Interviewer: The starting design is a 90-residue minibinder with this sequence: GEEEEEEEEEESAEEKFVTLQAAYIILRQSLASGEVDVEDVEKLFRHFREMFDEYRPYLTDSQVQLFERRLARGERRLRERRRRRRRRHQ

Its target is an acyl-CoA thioesterase from Betaproteobacteria: MTKTPPAAPRLLHSLKIQVRWGDMDALGHVNNAEYLRYFEQSRVQWLETLGYQTTGKGCGPILATMKVTYLKPVVYPSELEVRLLPARVGNTSFTLASEIVNGRDAAERFTEGEFVIVWLDYAAGKPVPVPDRLRAALTGAP

Folding the sequences together gives this model.
């Protein structure tokens, strides 16, 4: 039996975020809603690196469903790393896995999520196939 | 075989639900926005209803009920926008 360690996860994108004082709620921790904005920024930036602008014109992404698990609270001040990973690719949809970790210690995990995104013609309100370049990035194909 | 067929159909059904969800989000945003012409909202409504009717056999009963409630609420809001538009033309 081989003792090969598990392969490191393939990151689609990594984003460093400095938590702002105003991100906290009255309980003294980052508001759970703010994590969704951190996740959103990461996937928007990733799409931009592939040449896809999220302007609401033409065809583009829409977040259809998500699941977020809050593991450990975050407080100001903190540096976070938002990591974006591929999970699944369908015909007109794909799923991204994402996690938020301590920016100085990736072993300390704060939040994780799974985000199902549909590629859609905004004017028609109709789903369209995930573009080839995006599919290639998600599957790891050249 | 038969298990592969059932798994493939389940994955297709889940994708159909997710797709309907995405289309509904666009429709909801258009209904809430005063900047989208009522004619464009009507087009989105028609396309969504056609998709819902096509996908209905693949949805669970609770998913069907969810979208039926959403459609009913959306119809009310569309009627309200039509009344507001008529008032502005007077």
């Amino acid at each position: 039996m081989t003792k090969t360690p598990p392969a490191a996860p393939r990151l689609l994108h990594s984003l460093k975020i400095q938590v702002r004082w105003g991100d906290m709620d009255a309980l003294g921790h980052v508001n759970n809603a703010e994590y969704l904005r951190y996740f959103e920024q990461s996937r928007v930036q990733w799409l931009e690196t592939l040449g896809y602008q999220t302007t609401g014109k033409g065809c583009g992404p829409i977040l259809a469903t998500m699941k977020v698990t809050y593991l450990k609270p975050v407080v100001y001040p903190s540096e976070l790393e938002v990591r974006l990973l591929p999970a699944r690719v369908g015909n007109t949809s794909f799923t991204l896995a994402s996690e938020i970790v301590n920016g100085r210690d990736a072993a300390e995990r704060f939040t994780e999520g799974e985000f199902v995104i549909v590629w859609l013609d905004y004017a028609a309100g109709k789903p369209v196939p995930v573009p080839d370049r995006l599919r290639a990035a998600l599957t790891g194909a050249p | 075989g038969e298990e592969e067929e059932e798994e493939e159909e389940e994955e297709s059904a889940e994708e159909k639900f997710v797709t309907l969800q995405a289309a509904y989000i666009i429709l909801r945003q258009s209904l809430a926005s005063g900047e989208v012409d009522v004619e464009d909202v009507e087009k989105l409504f028609r396309h969504f209803r056609e998709m819902f009717d096509e996908y209905r056999p693949y949805l669970t009963d609770s998913q069907v009920q969810l979208f039926e409630r959403r459609l009913a609420r959306g119809e009310r809001r569309l009627r309200e926008r039509r009344r507001r538009r008529r008032r502005r033309h007077q």

How does the binder sit?

Designer: All structures and outcomes here are computed predictions, untested by experiment. The binder's first helix lies across target strands carrying Ile62, Ala64, Val116 and Val118, and hydrogen-bonds to the target loop at Asn91 and Thr92. Its second helix meets the target from Ala124 to Pro127.

Interviewer: Binder Ala22, in the first helix, rests against target Ile62 and Val118. What does A22I do?

Designer: Predicted binding is reduced, and the binder has no reliable placement. The space probably cannot take a larger, branched side chain.

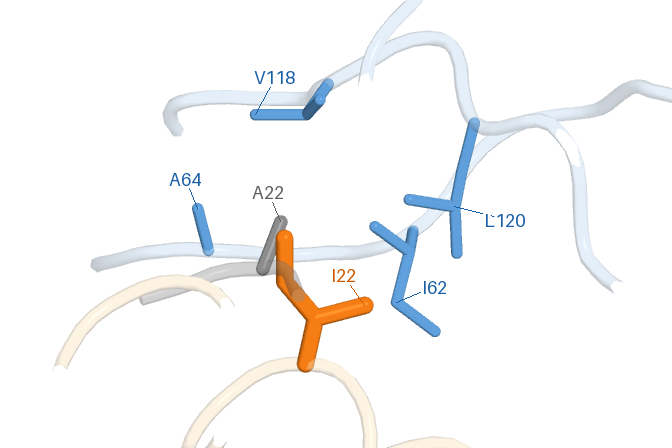
A22I, with the old side chain gray, the new one orange, and target Ile62, Ala64, Val118 and Leu120 blue. These views use one predicted model apiece and draw its polar contacts as dashes; the text counts only contacts that most of the models share.

Interviewer: Next door, Ala23 only grazes target Leu120 and Gly125. What about A23F?

Designer: That variant is predicted to bind worse. No dependable pose emerges, perhaps because a rigid aromatic ring is hard to fit so near the target backbone.

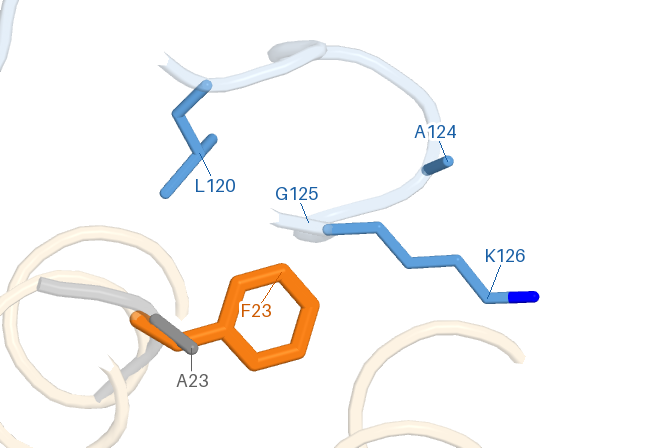
A23F laid onto the earlier pose, beside target Leu120 and Gly125.

Interviewer: In the second helix, His47 hydrogen-bonds to the backbone of target Ala124 and leans on Lys126. How does H47I fare?

Designer: The modelled interface deteriorates, leaving the binder's position uncertain. Isoleucine's side chain cannot make that hydrogen bond, which is the likely cost.

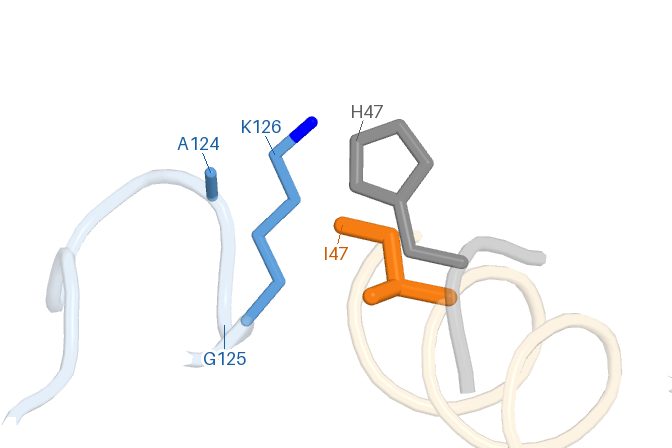
H47I beside target Ala124, Gly125 and Lys126.

Interviewer: V18P/A23G/I25R changes Ala23 along with binder Val18, which touches target Val116 and Val118, and binder Ile25, which touches target Ile62. What happens?

Designer: It is inferior by the score, so the start remains the working design. There is no trustworthy pose. Proline and glycine may destabilize the helix, and arginine puts charge on a hydrophobic patch, but their effects cannot be separated.

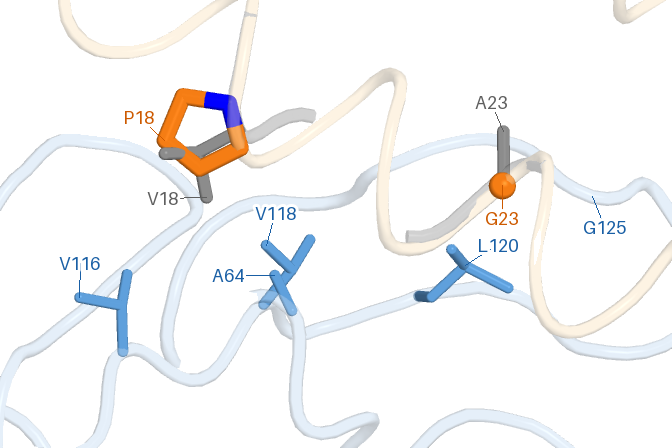
V18P and A23G laid onto the earlier pose, near target Val116, Val118, Leu120 and Gly125.

Interviewer: Thr19, in the first helix, sits against target Pro127. What comes of T19D?

Designer: Predicted binding is greatly improved, and this becomes the working design. Asp19 keeps the Pro127 contact and adds a hydrogen bond to target Thr92. Its carboxylate, a good acceptor, probably helps fasten the helix to that loop.

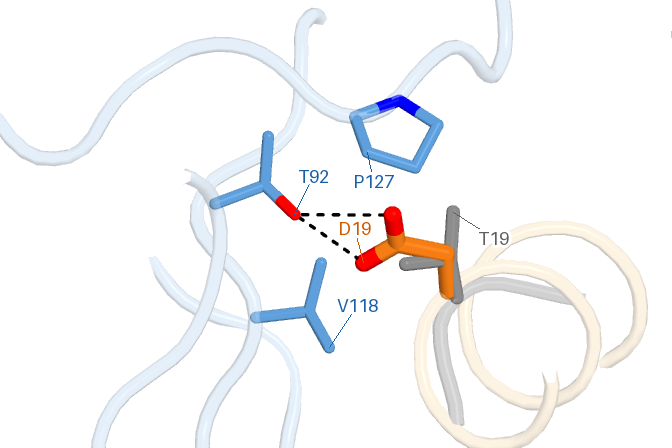
T19D with target Thr92, Val118 and Pro127.

Interviewer: With Asp19 in place, what does I25Y do where the binder meets target Ile62?

Designer: The modelled interface deteriorates sharply, with no convincing placement left. This spot seems to suit a compact aliphatic side chain more than a long ring with a polar tip.

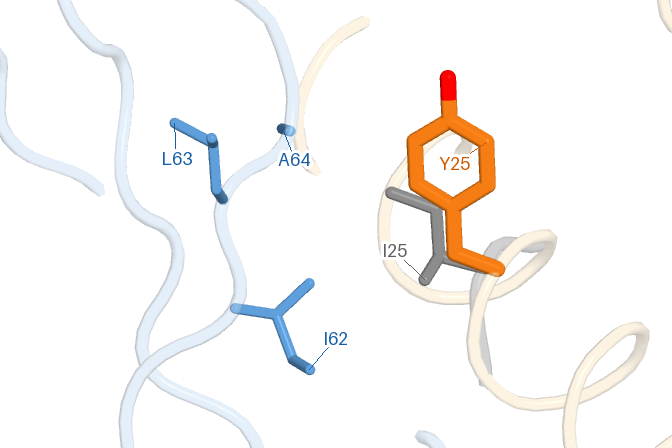
I25Y laid onto the earlier pose, beside target Ile62, Leu63 and Ala64.

Interviewer: Binder Ile26 contacts target Ile62, Leu120 and Tyr122, and binder Leu44 contacts target Ala124. What if both change along with the lightly engaged Ala23, in A23L/I26L/L44I?

Designer: Predicted binding is essentially unchanged, so the swaps are not kept. Leu23 settles against target Gly125, but Leu26 retains only Tyr122, and Ile44 merely brushes Tyr122 and Gly125. Binder Glu15 also loses its contact with target Gly90 and its bonds to the loop backbone. Gains may offset losses.

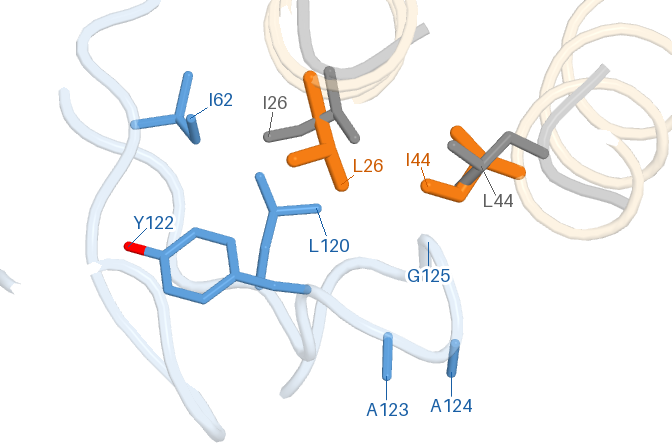
I26L and L44I among target Ile62, Leu120, Tyr122, Ala124 and Gly125.

Interviewer: In the working design, Glu15 lies against target Gly90 and Asn91, hydrogen-bonding to the Asn91 and Thr92 backbone and the Thr92 side chain. And E15F?

Designer: It is predicted to bind far worse, and cannot be placed with confidence. Phenylalanine's ring can make none of those bonds, which suggests they anchor the helix.

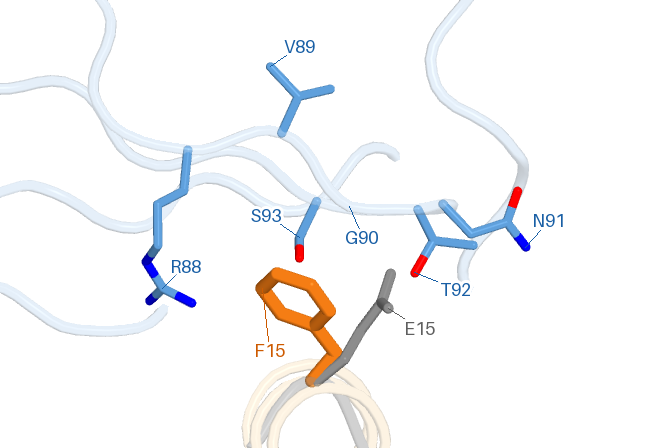
E15F beside target Arg88 through Ser93.

Interviewer: Take V18A/K43T/H47N. Binder Val18 touches target Val116 and Val118, Lys43 has no lasting contact, and His47 engages target Ala124 and Lys126.

Designer: The modelled interface improves, and all three swaps join the working design. Ala18 only skims target Ala64 and the two valines, while Thr43 grazes target Ala123 and Ala124. Asn47 keeps both the backbone bond and the Lys126 contact, plausibly because it can donate a hydrogen bond as histidine does. The contacts don't explain the gain, and no single swap can claim it.

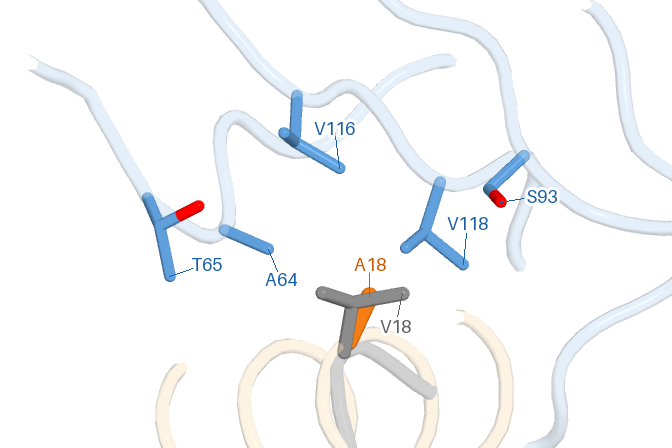
V18A near target Ala64, Val116 and Val118.

Interviewer: Binder Met51 rests on target Pro127, while Tyr55 in the second helix and Gln65 in the third make no steady contact. How does M51L/Y55N/Q65A compare?

Designer: It comes out about level by the score, and the working design stays. Leu51 still meets Pro127, though binder Ile26 loses target Tyr122. Leucine appears to be an adequate hydrophobic substitute of similar size.

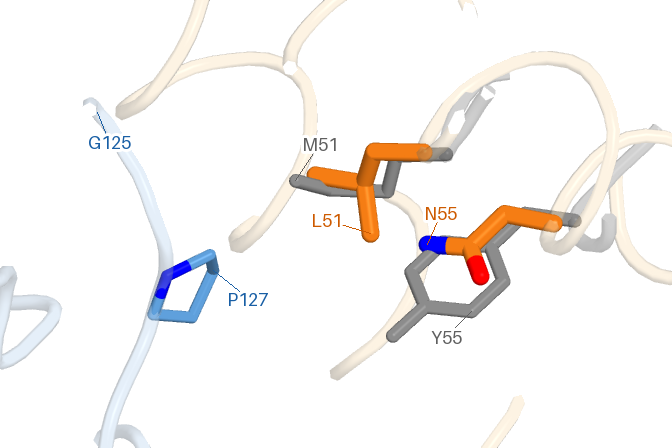
M51L and Y55N with target Gly125 and Pro127.

Interviewer: E11D/E14K/M51W changes that methionine too, plus binder Glu11, which lies against target Arg88, and Glu14, which just reaches the same arginine. The result?

Designer: Predicted binding is greatly reduced. Neither Asp11 nor Lys14 holds a target contact, although Trp51 covers target Lys126 and Pro127. Shortening one acid and reversing the other's charge near arginine may be costly, but tryptophan's bulk could also contribute.

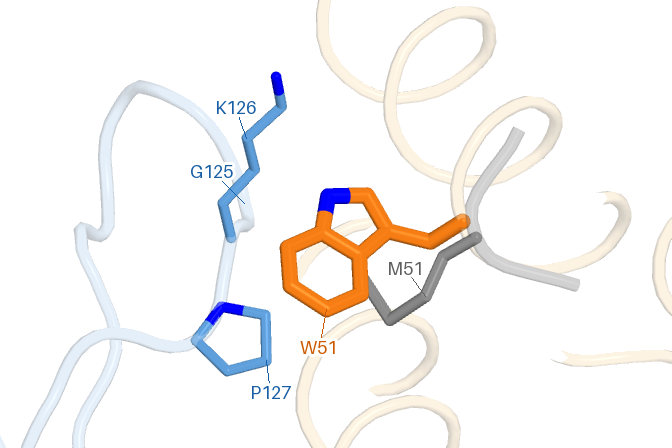
M51W beside target Gly125, Lys126 and Pro127.

Interviewer: Asp37 sits in a binder loop with no regular partner on the target. What does D37E give?

Designer: Predicted binding is about the same, and the swap is dropped. Glu37 finds no partner either, so the extra length presumably matters little.

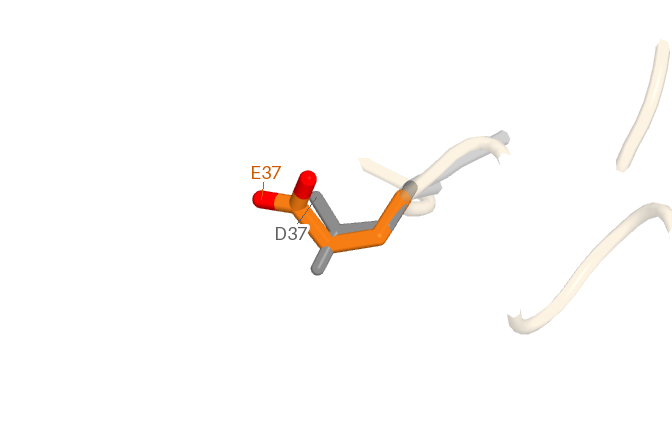
D37E, with no target residue near enough to draw.

Interviewer: What about E11L/D19T/N47G? Those binder residues currently meet target Arg88, Thr92 with Pro127, and Ala124 with Lys126, respectively.

Designer: The variant is far inferior by the score and lacks a credible pose. Giving up polar partners at three sites probably loosens both helices, though each swap's share is unknown.

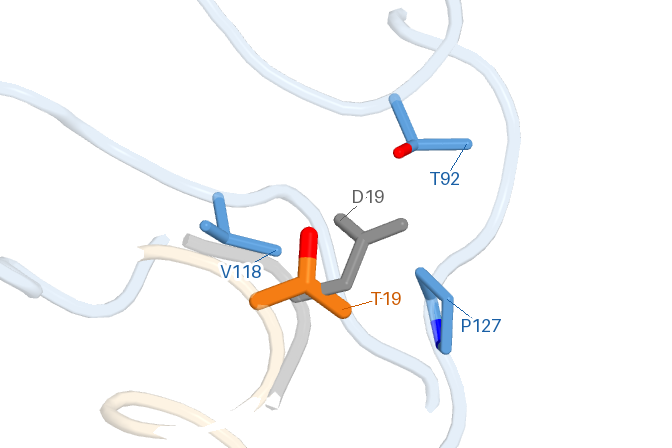
D19T with target Thr92, Val118 and Pro127.

Interviewer: E11R/N47D/E68R also changes the partners of target Arg88 and Ala124, plus Glu68 in the third helix, which has no stable contact. How does it do?

Designer: It is predicted to bind much worse, with no settled position. Arg11 might repel target Arg88, and charged Asp47 cannot donate a hydrogen bond to a backbone carbonyl. Either could contribute, but neither is isolated.

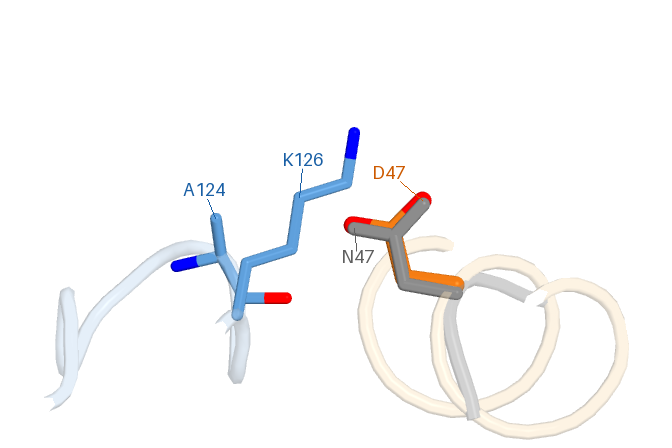
N47D laid onto the earlier pose, beside target Ala124 and Lys126.

Interviewer: Binder Glu15 and Asp19 both bond to target Thr92, and binder Gln21 touches target Ala64. What follows from E15R/D19I/Q21L?

Designer: The modelled interface deteriorates severely. Arg15 hydrogen-bonds to target Ser93 and Thr95 and touches Val116, but sits near the target's positive Arg88. Ile19 contacts target Val118 and Pro127, Leu21 skims target Ala64 and Thr65, and binder Ile26 loses target Leu120. The new contacts apparently cannot make up for the lost loop bonds and likely repulsion.

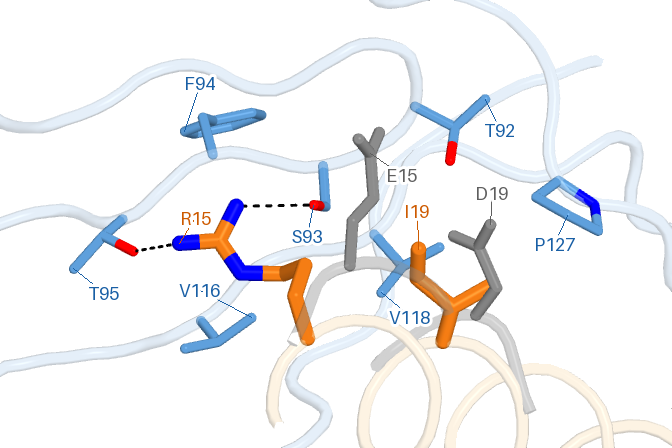
E15R and D19I among target Thr92, Ser93, Thr95, Val116, Val118 and Pro127.

Interviewer: And a trial of Q65A alone, at that third-helix position without a steady contact?

Designer: It leaves predicted binding practically unchanged and is not adopted. Ala65 doesn't engage the target either, consistent with a position outside the interface.

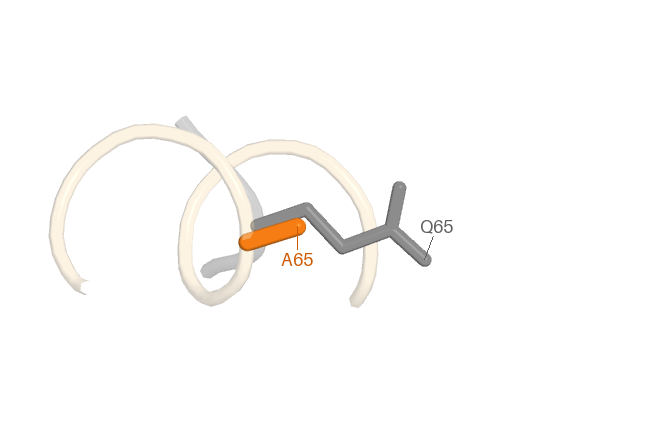
Q65A, with no target residue close enough to show.

Interviewer: Which design is best overall?

Designer: The one carrying V18A/T19D/K43T/H47N. It has a confidently modelled interface and is predicted to bind far better than the start: GEEEEEEEEEESAEEKFADLQAAYIILRQSLASGEVDVEDVETLFRNFREMFDEYRPYLTDSQVQLFERRLARGERRLRERRRRRRRRHQ

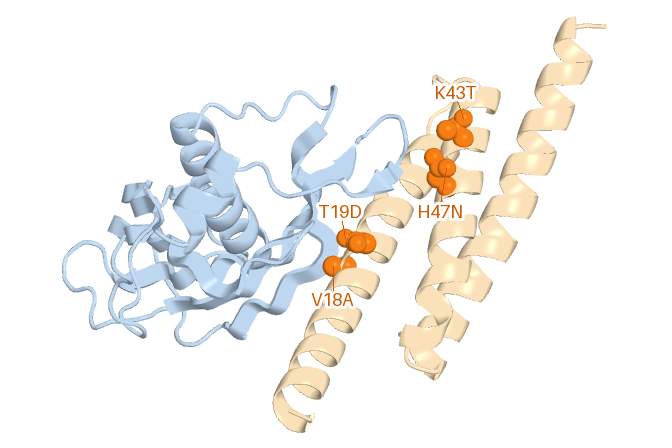
The final complex, with the target pale blue, the binder pale orange, and side chains that differ from the start as orange spheres.

Interviewer: So what does this target want from a binder?

Designer: The predictions favor acidic hydrogen-bond acceptors at binder positions 15 and 19, facing the target's Asn91 and Thr92 loop, with Asp19 the clearest single gain. Over target Ile62 and its hydrophobic neighbors, they favor a small Ala22 and aliphatic side chains like Ile25 and Ile26. Position 47 appears to need a donor, asparagine or histidine, for the target's Ala124 backbone. Glu11 beside target Arg88 and a medium hydrophobic residue at 51 on target Pro127 also look suitable, though that evidence comes from combined swaps.

They argue against extra bulk at 22, aromatic rings at 15, 23 and 25, isoleucine at 47 and, less certainly, positive charge near target Arg88. The swaps away from the interface, at 37 and 65, make little predicted difference.